# Covering an Oily Groove: Lessons from a Three-Helix Binder

How does a small protein hold on to a surface that is mostly grease? The target is the nucleoid-associated protein GXO54_01025 from a Chloroflexota bacterium. The site studied here is rich in leucine, with phenylalanine, proline and methionine nearby. Such a surface rewards oily side chains that fit it, but it offers few polar handles, and any polar group buried without a partner costs energy. Glutamine, serine and exposed backbone supply the few chances for hydrogen bonds.

The binder is a minibinder of 65 residues folded into three helices. Every structure and every verdict below is computed by a model that predicts structures; nothing has been measured at the bench.

Target sequence: MARRKGGLFGGLDPLALIQQLQAQLDQVQKEIAQTEVEGSAGGGAVRVVMRGDHKVVRIHIEPELLAEGDTEMLQDLLITAFNNAVAEVKRITEEKMGPIQKSLGSLGLPF

Starting binder sequence: SDEKMAAMGRILKAAIEKDEKFKRRFEELKRRYFETDSLEEKVKILLEILKLGIEAYMEDEARNS

Predicted starting complex, target first:
């Protein structure tokens, strides 16, 4: 066989590259799903713990907030805490996916 | 390296463009890539495009060997 891998793809093995990237993607998706993040509101009076797969794990509400009996304030703080938790999931997802996206982006596909 | 990846990308894209069946599949994947806002989905689509390009390259090599 006259062809060498290095001569055609500069030393890159395309099958090995696919296998490596697929394994990396699978691992990163597992890491994201298992990662817990927290969103909070009211200086920590409401805290929501969420996994990277968006499962809610825990909610903490300060007893003083419940004692005040302000249902609308509690609802607003919960919305804020949940939205902050969702934003944290997005942040960790982008952080962990970045290396794979950068590697694939270097190919210049689909451009 | 980034340079080697870019060179591979150009070779794979050229192979895709030579054959209408691969070109049609590529255009569909490209459409999905630009329609989604999900980084995770974009990464999955990029991997599918890489697989398509390698398939096209291998078929082109078999015809010209």
């Amino acid at each position: 066989m006259a062809r060498r891998k290095g001569g055609l793809f500069g030393g890159l093995d395309p099958l090995a590259l696919i296998q490596q990237l697929q394994a990396q993607l699978d691992q990163v998706q597992k890491e994201i799903a298992q990662t817990e993040v927290e969103g909070s509101a009211g200086g920590g009076a409401v805290r929501v713990v969420m996994r990277g797969d968006h499962k809610v794990v825990r909610i903490h509400i300060e007893p003083e907030l419940l004692a005040e009996g302000d249902t609308e304030m509690l609802q607003d703080l919960l919305i804020t805490a949940f939205n902050n938790a969702v934003a944290e999931v997005k942040r960790i997802t982008e952080e962990k996916m970045g290396p794979i996206q950068k590697s694939l982006g270097s190919l210049g596909l689909p451009f | 390296s980034d340079e080697k990846m870019a060179a591979m990308g150009r070779i794979l894209k050229a192979a895709i463009e030579k054959d209408e069946k691969f070109k049609r599949r590529f255009e569909e994947l490209k459409r999905r890539y630009f329609e989604t806002d999900s980084l995770e989905e974009k990464v999955k689509i990029l991997l599918e495009i890489l697989k398509l390009g390698i398939e096209a390259y291998m078929e082109d090599e078999a015809r010209n060997s």

Each design below is compared with the best design so far, which at first is the starting binder.

## A7->R

Which better describes the A7->R variant: a stronger binder than the best design so far, a weaker one, or neither?

Prediction: Neither; it is expected to bind equivalently, so the starting binder remains the reference. A7, on helix 1, has no lasting contact with the target. R7 only grazes the target's F9 and G10. The added charge probably finds no real partner there.

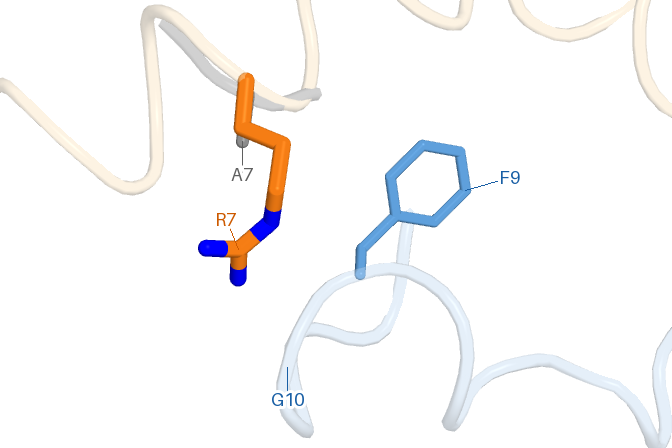
Close-up of A7->R beside the target's F9 and G10, with the old side chain gray, the new one orange and the target's residues blue. Throughout, dashed lines are the polar contacts of just the one model drawn; the discussion ignores those that don't recur across predictions.

## G9->L + K30->F

How would you classify the effect of this pair on binding: increased, decreased or unchanged?

Prediction: Decreased, by a large margin; the pair is dropped. G9, on helix 1, lightly touches the target's L107 and L109, while L9 presses on G108. On helix 2, K30 lies against P110, and F30 moves to F111. The whole binder shifts, and two hydrogen bonds vanish: D2 to the target's S106, and K4 to the backbone of G10. Leucine is much bulkier than glycine, so crowding may be to blame, but the pair cannot be separated.

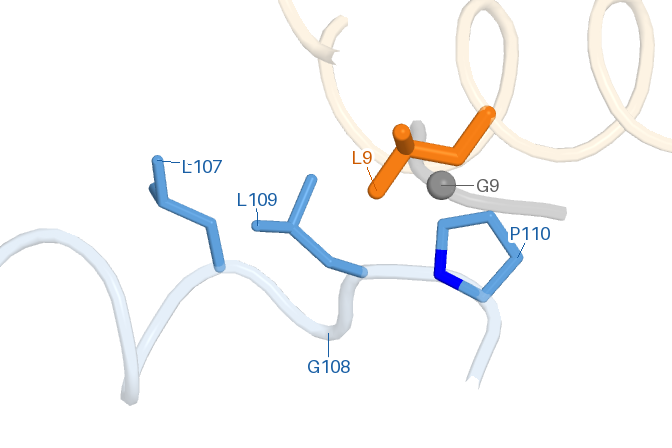
Close-up of G9->L near the target's L107, G108, L109 and P110, with the old binder laid onto the new pose.

## L47->A + I49->T + Y57->I

In which direction do these three helix 3 replacements shift affinity for the target?

Prediction: Downward; affinity likely drops a long way, and none of the three is kept. In the best design so far, L47 covers the target's Q22, I49 sits on L109 and P110, and Y57 lies against L8 and F9. With the replacements, the model no longer places the binder reliably, so there are no new contacts to interpret. Alanine is smaller, threonine more polar, and isoleucine lacks tyrosine's ring; any of these losses might matter.

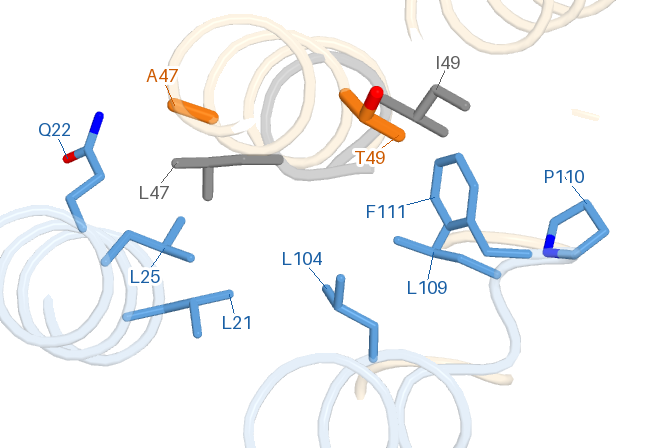
Close-up of L47->A and I49->T near the target's L21, Q22, L25, L104, L109, P110 and F111.

## K4->T + G9->A + F34->R

Is this design a stronger binder than the best so far, or a weaker one?

Prediction: A weaker one, by a wide margin, so the starting binder still leads. On helix 1, K4 hydrogen-bonds to the backbone of the target's G10 and covers G10 and L12; T4 touches F9 instead. A9 makes only slight contact with G108 and P110. On helix 2, F34 lies on P110 and F111, but R34 holds nothing steadily. The pose shifts as well. Arginine's charge is a poor match for that oily patch, though the three replacements share the blame.

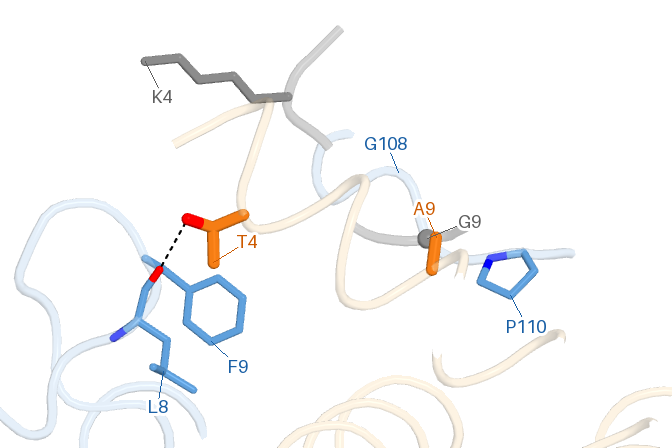
Close-up of K4->T and G9->A near the target's L8, F9, G108 and P110, with the old binder laid onto the new pose.

## I54->V

Does trimming this helix 3 side chain leave binding increased, decreased or unchanged?

Prediction: Increased. I54->V is carried forward, and this is now the best design so far. Yet isoleucine and valine touch the same target residues, P14 and I18. Elsewhere, L50 gains L104, while M8 loses L17 and E40 loses its packing against Q29. The contacts do not clearly explain the gain; the slightly smaller valine may simply fit more easily.

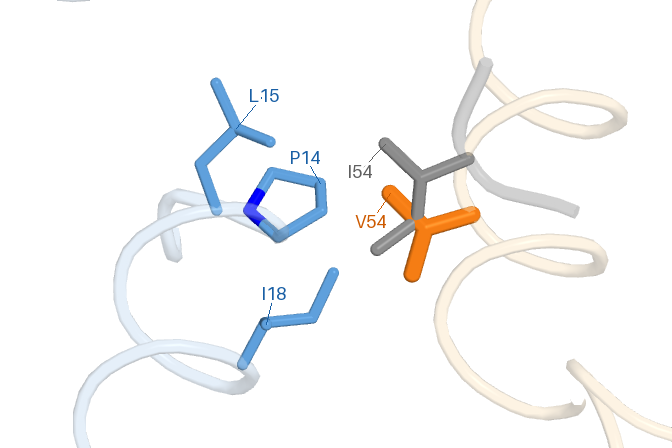
Close-up of I54->V near the target's P14, L15 and I18.

## A7->R + F34->R + L39->I

Which way does this trio move affinity for the target?

Prediction: Downward; affinity likely falls sharply, and the trio is set aside. R7 finds no steady contact, just as A7 had none. F34, on helix 2, gives up the target's F111 when it becomes arginine. On helix 3, L39 touches E94 and M97, and I39 touches T93 and M97, a modest change. Losing an aromatic ring from an oily patch is a plausible cause, but the trio does not prove it.

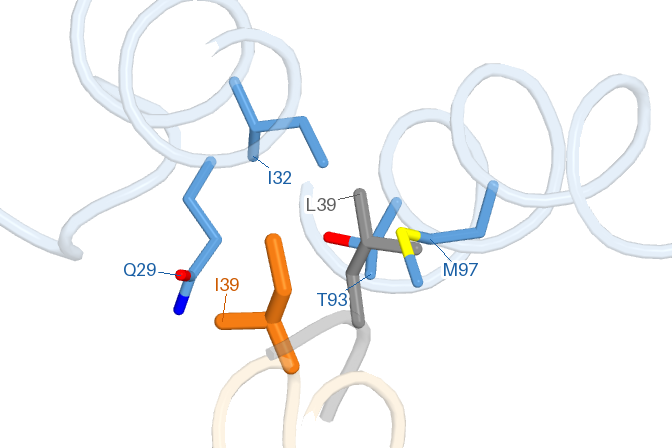
Close-up of L39->I near the target's Q29, I32, T93 and M97, with the old binder laid onto the new pose.

## L50->F

Which better describes the L50->F variant: stronger than the best design so far, weaker, or neither?

Prediction: Neither; it is expected to bind equivalently, and the replacement is not adopted. On helix 3, L50 covers the target's L104 and L107. F50 keeps both and adds L17, I18 and L21. The larger ring evidently reaches further, but the extra contact brings no predicted gain here, perhaps because fitting it in has a cost.

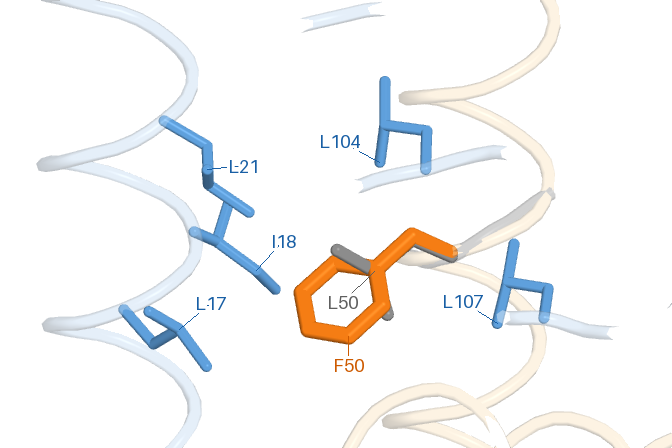
Close-up of L50->F near the target's L17, I18, L21, L104 and L107.

## L47->S

What happens to binding when this helix 3 leucine alone becomes serine: increased, decreased or unchanged?

Prediction: Decreased, and strongly; leucine stays. L47 rests on the target's Q22, and with S47 the model finds no dependable placement for the binder. This design tests the position by itself. Serine is small and polar, so it probably cannot fill the space that leucine's oily side chain occupies.

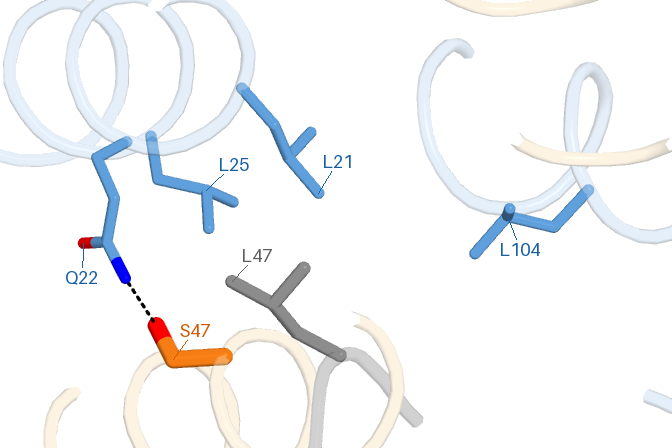
Close-up of L47->S near the target's L21, Q22, L25 and L104.

## M5->A + K51->E

In what direction does this pair push affinity?

Prediction: Downward; affinity likely drops far, and the pair is rejected. M5, on helix 1, covers the target's S106 and L107, and K51, on helix 3, lies along I18. Again the binder has no trustworthy placement after the change. Alanine is much shorter than methionine, and glutamate reverses lysine's charge. Either could be the cause, and this design cannot say which.

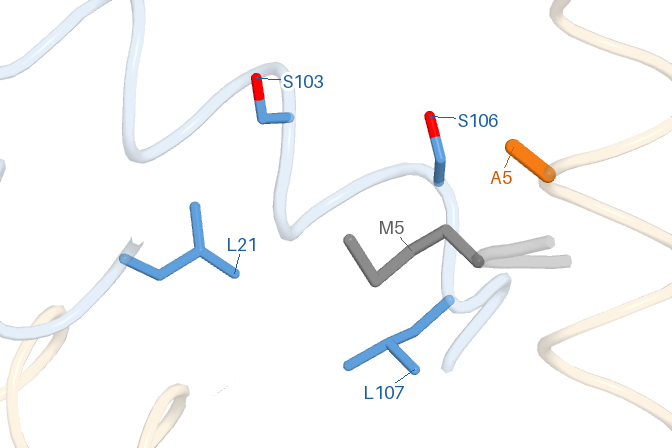
Close-up of M5->A near the target's L21, S103, S106 and L107, with the variant laid onto the earlier design's pose.

## M5->F + K13->E + Y57->W

Does this aromatic-rich design bind more strongly than the best so far, or more weakly?

Prediction: More weakly, so nothing is carried forward. F5 keeps the target's S106 and L107 and adds L17. E13, also on helix 1, merely brushes P110, where K13 had no steady contact. On helix 3, W57 still covers L8, F9 and P14, but the hydrogen bond from Y57 to the backbone of L8 is gone. That lost bond may contribute, although three replacements arrive together.

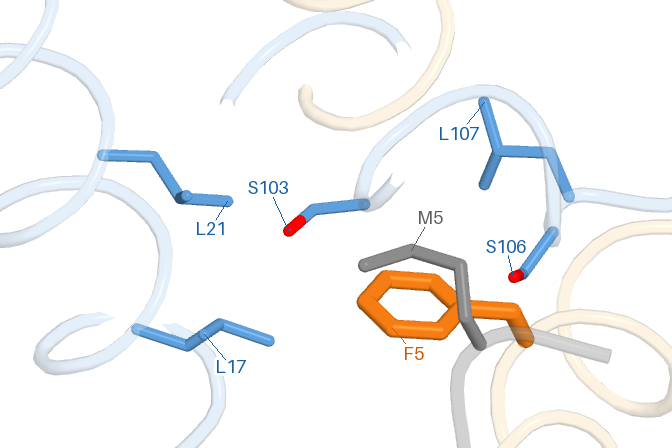
Close-up of M5->F near the target's L17, L21, S103, S106 and L107.

## M5->Q

Classify the effect of putting glutamine at this helix 1 position: increased, decreased or unchanged binding?

Prediction: Unchanged; methionine is retained. Q5 still covers the target's S106 and L107, as M5 does, and adds a hydrogen bond to S106. Meanwhile D2 loses its own hydrogen bond to that same serine. One polar contact seems to stand in for the other, which may be why the balance holds.

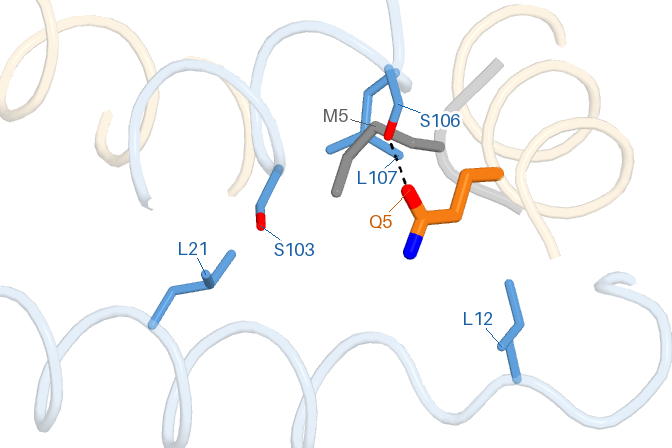
Close-up of M5->Q near the target's L12, L21, S103, S106 and L107.

## E40->R

Does reversing the charge here send affinity up, down or neither way?

Prediction: Neither direction; affinity is likely unchanged, and E40 stays. On helix 3, E40 hydrogen-bonds to the target's Q29 and lies against T93 and M97. R40 makes only light contact with Q29, I32, G52 and M97. Since a full charge reversal is tolerated, the site probably does not depend on a particular charge at this position.

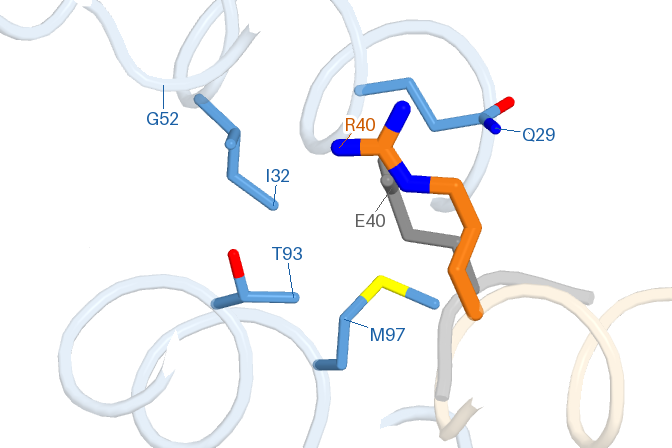
Close-up of E40->R near the target's Q29, I32, G52, T93 and M97.

## D2->G + L50->N

Is this design a stronger or a weaker binder than the best design so far?

Prediction: A much weaker one, and it is discarded. G2, on helix 1, cannot replace D2's hydrogen bond to the target's S106. On helix 3, L50 leaves L104 and L107; N50 hydrogen-bonds to the backbone of L17 and touches L21. The pose shifts, and A6 loses its backbone-to-backbone hydrogen bond with S106. A polar amide probably suits this leucine-rich pocket poorly, but the loss of D2 may matter too.

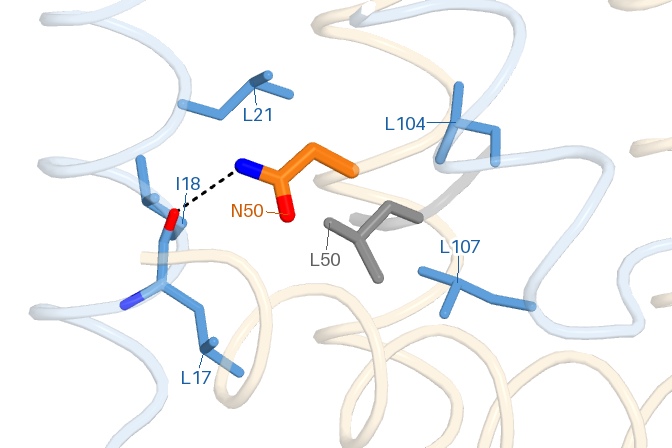
Close-up of L50->N near the target's L17, I18, L21, L104 and L107.

## M8->L + I49->M

Taken together, do these two replacements leave binding increased, decreased or unchanged?

Prediction: Increased. Both are carried forward alongside V54, giving a new best design so far. On helix 1, M8 covers the target's F9 and L107, and L8 adds L12 and P14. On helix 3, I49 touches L109, and M49 adds P110. D2's hydrogen bond to S106 disappears, yet the prediction still improves. Wider oily contact is a reasonable explanation, with the credit shared.

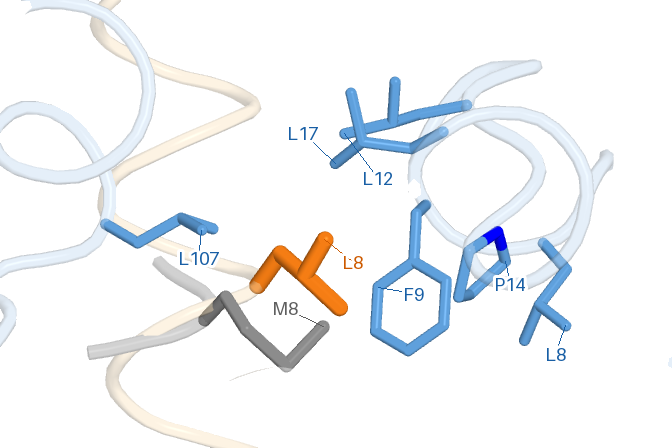
Close-up of M8->L near the target's L8, F9, L12, P14, L17 and L107.

## L39->I + L50->F + E61->L

Which way does this helix 3 trio shift affinity?

Prediction: Upward; affinity likely rises, and all three join the best design so far. I39 keeps the target's E94 and M97 and adds T93 and Q101. F50 keeps L17, I18, L104 and L107 and adds P14 and L21. L61 just reaches M1, where E61 touched nothing steadily. D2 regains its hydrogen bond to S106, and K13 gains one to the backbone of F111. Broader oily coverage may help, but L50->F alone was neutral in an earlier background, so no single replacement earns the credit.

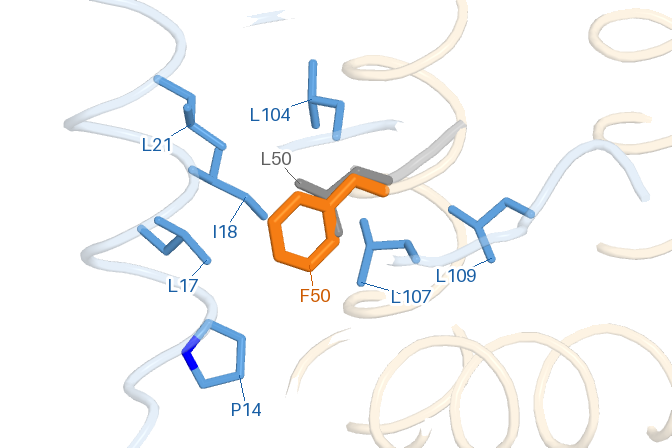
Close-up of L50->F near the target's P14, L17, I18, L21, L104, L107 and L109.

## F26->Y

Which better describes the F26->Y variant: a stronger binder, a weaker one, or neither?

Prediction: Neither; it is expected to bind equivalently, and phenylalanine remains. On helix 2, F26 lies against the target's L109. Y26 hydrogen-bonds to the backbone of L109 instead. Tyrosine's hydroxyl makes that bond possible, and its benefit may roughly offset the packing that is lost.

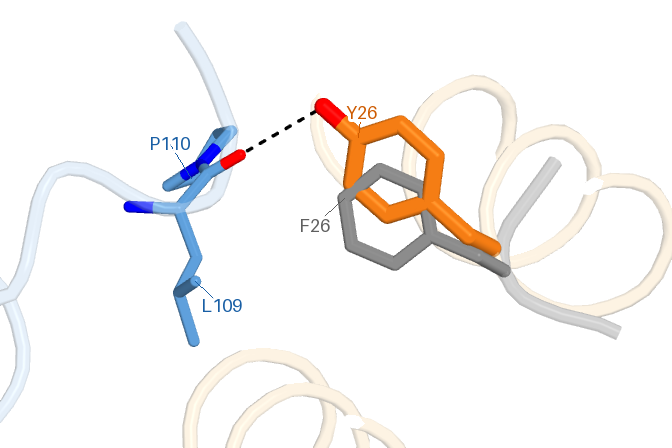
Close-up of F26->Y near the target's L109 and P110.

## L8->P + Y57->R

Would you call binding increased, decreased or unchanged by this pair?

Prediction: Decreased, by a large margin; both are refused. L8 covers the target's F9, P14 and L107, while P8 only skims L107. Y57, on helix 3, touches L8 and F9, and R57 keeps F9 alone. The pose shifts, and the hydrogen bonds of D2 and K4 are lost. Proline tends to disrupt helices, a likely problem on helix 1, though the arginine may also do harm.

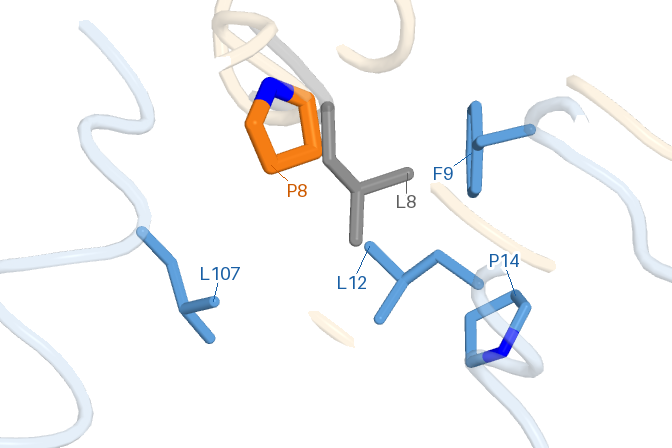
Close-up of L8->P near the target's F9, L12, P14 and L107.

## I39->V + L61->G

In which direction, if any, does trimming these two helix 3 side chains move affinity?

Prediction: Neither direction; affinity is likely unchanged, and neither is adopted. V39 keeps the target's T93, E94 and M97 but gives up Q101. G61 loses the faint touch on M1, and E40 gains a hydrogen bond to Q29. The losses are small, which probably explains the level result.

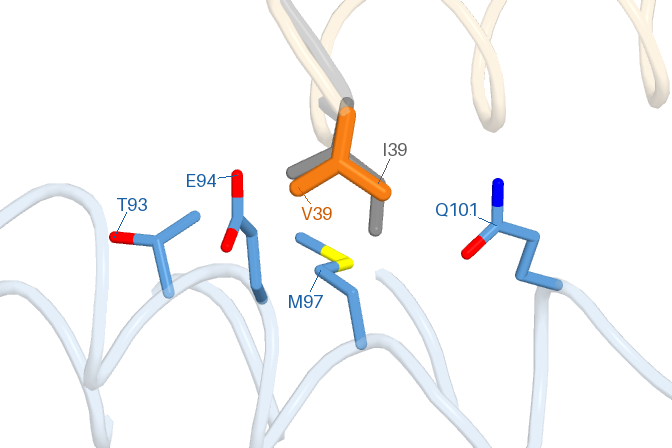
Close-up of I39->V near the target's T93, E94, M97 and Q101.

## K51->F

Is the K51->F variant a stronger binder than the best design so far, or a weaker one?

Prediction: A far weaker one, so lysine stays. On helix 3, K51 lies on the target's I18 and hydrogen-bonds to Q22. F51 keeps I18 only, because its side chain cannot form an ordinary hydrogen bond. The pose also shifts, and D2 and K4 lose their hydrogen bonds. Losing the polar half of lysine's role is a plausible trigger.

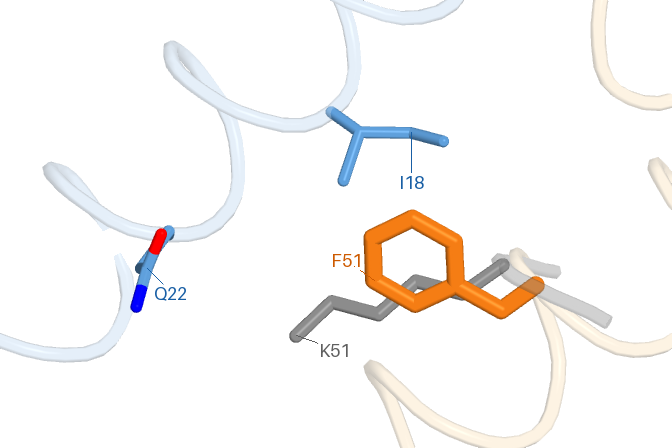
Close-up of K51->F near the target's I18 and Q22.

## The best design overall

The best design overall is the one that combines I54->V, M8->L, I49->M, L39->I, L50->F and E61->L. It is predicted to bind far better than the starting binder, and the model is confident in its interface.

Final binder sequence: SDEKMAALGRILKAAIEKDEKFKRRFEELKRRYFETDSIEEKVKILLEMFKLGVEAYMEDLARNS

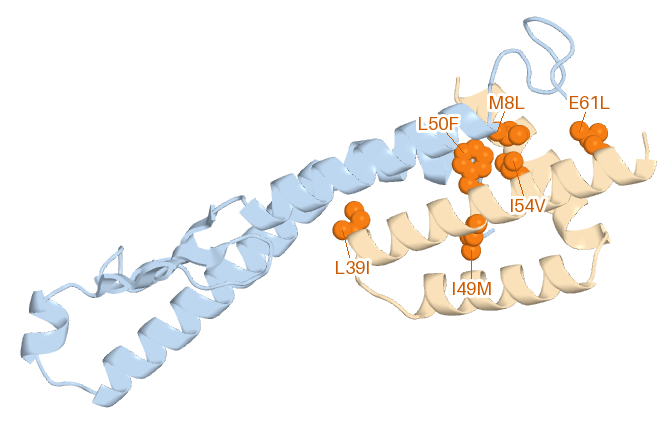
The whole final complex, with the target pale blue, the binder pale orange and the side chains that differ from the start shown as orange spheres.

## What this target wants from a binder

The predictions favor a broad oily face on helix 3. Position 47 has the clearest demand: keep leucine, since serine alone is ruinous. Position 50 accepts leucine or phenylalanine, while asparagine appears only in a failed pair. Position 54 favors valine over isoleucine. Position 39 takes leucine, isoleucine or valine, and position 49 suits isoleucine or methionine, with threonine seen only in a failed trio.

Within that face, K51 does a double job, lying on the target's I18 and bonding to Q22. Phenylalanine alone fails there, so the predictions favor a long side chain with a polar end; glutamate, tried only in a pair, fares badly too.

On helix 1, position 8 favors leucine or methionine, and proline looks unwise. Position 5 accepts methionine or glutamine, so reach seems to matter more than oiliness. K4's bond to the backbone of the target's G10 looks worth keeping, and G9 is best left small, though neither position was tested alone. D2's bond to S106 is useful but not decisive, since one improved design lacks it.

Near the target's P110 and F111, F34 looks valuable: arginine there appears in two failed designs, always in company. Tyrosine at 57 also seems worth keeping, again without an isolated test. Position 26 takes phenylalanine or tyrosine, and positions 7 and 40 tolerate a change of charge.

In short, the predictions favor filling the leucine-rich groove with well-fitted oily side chains, keeping the few polar anchors at its edges, and avoiding small, polar or helix-breaking replacements in the core.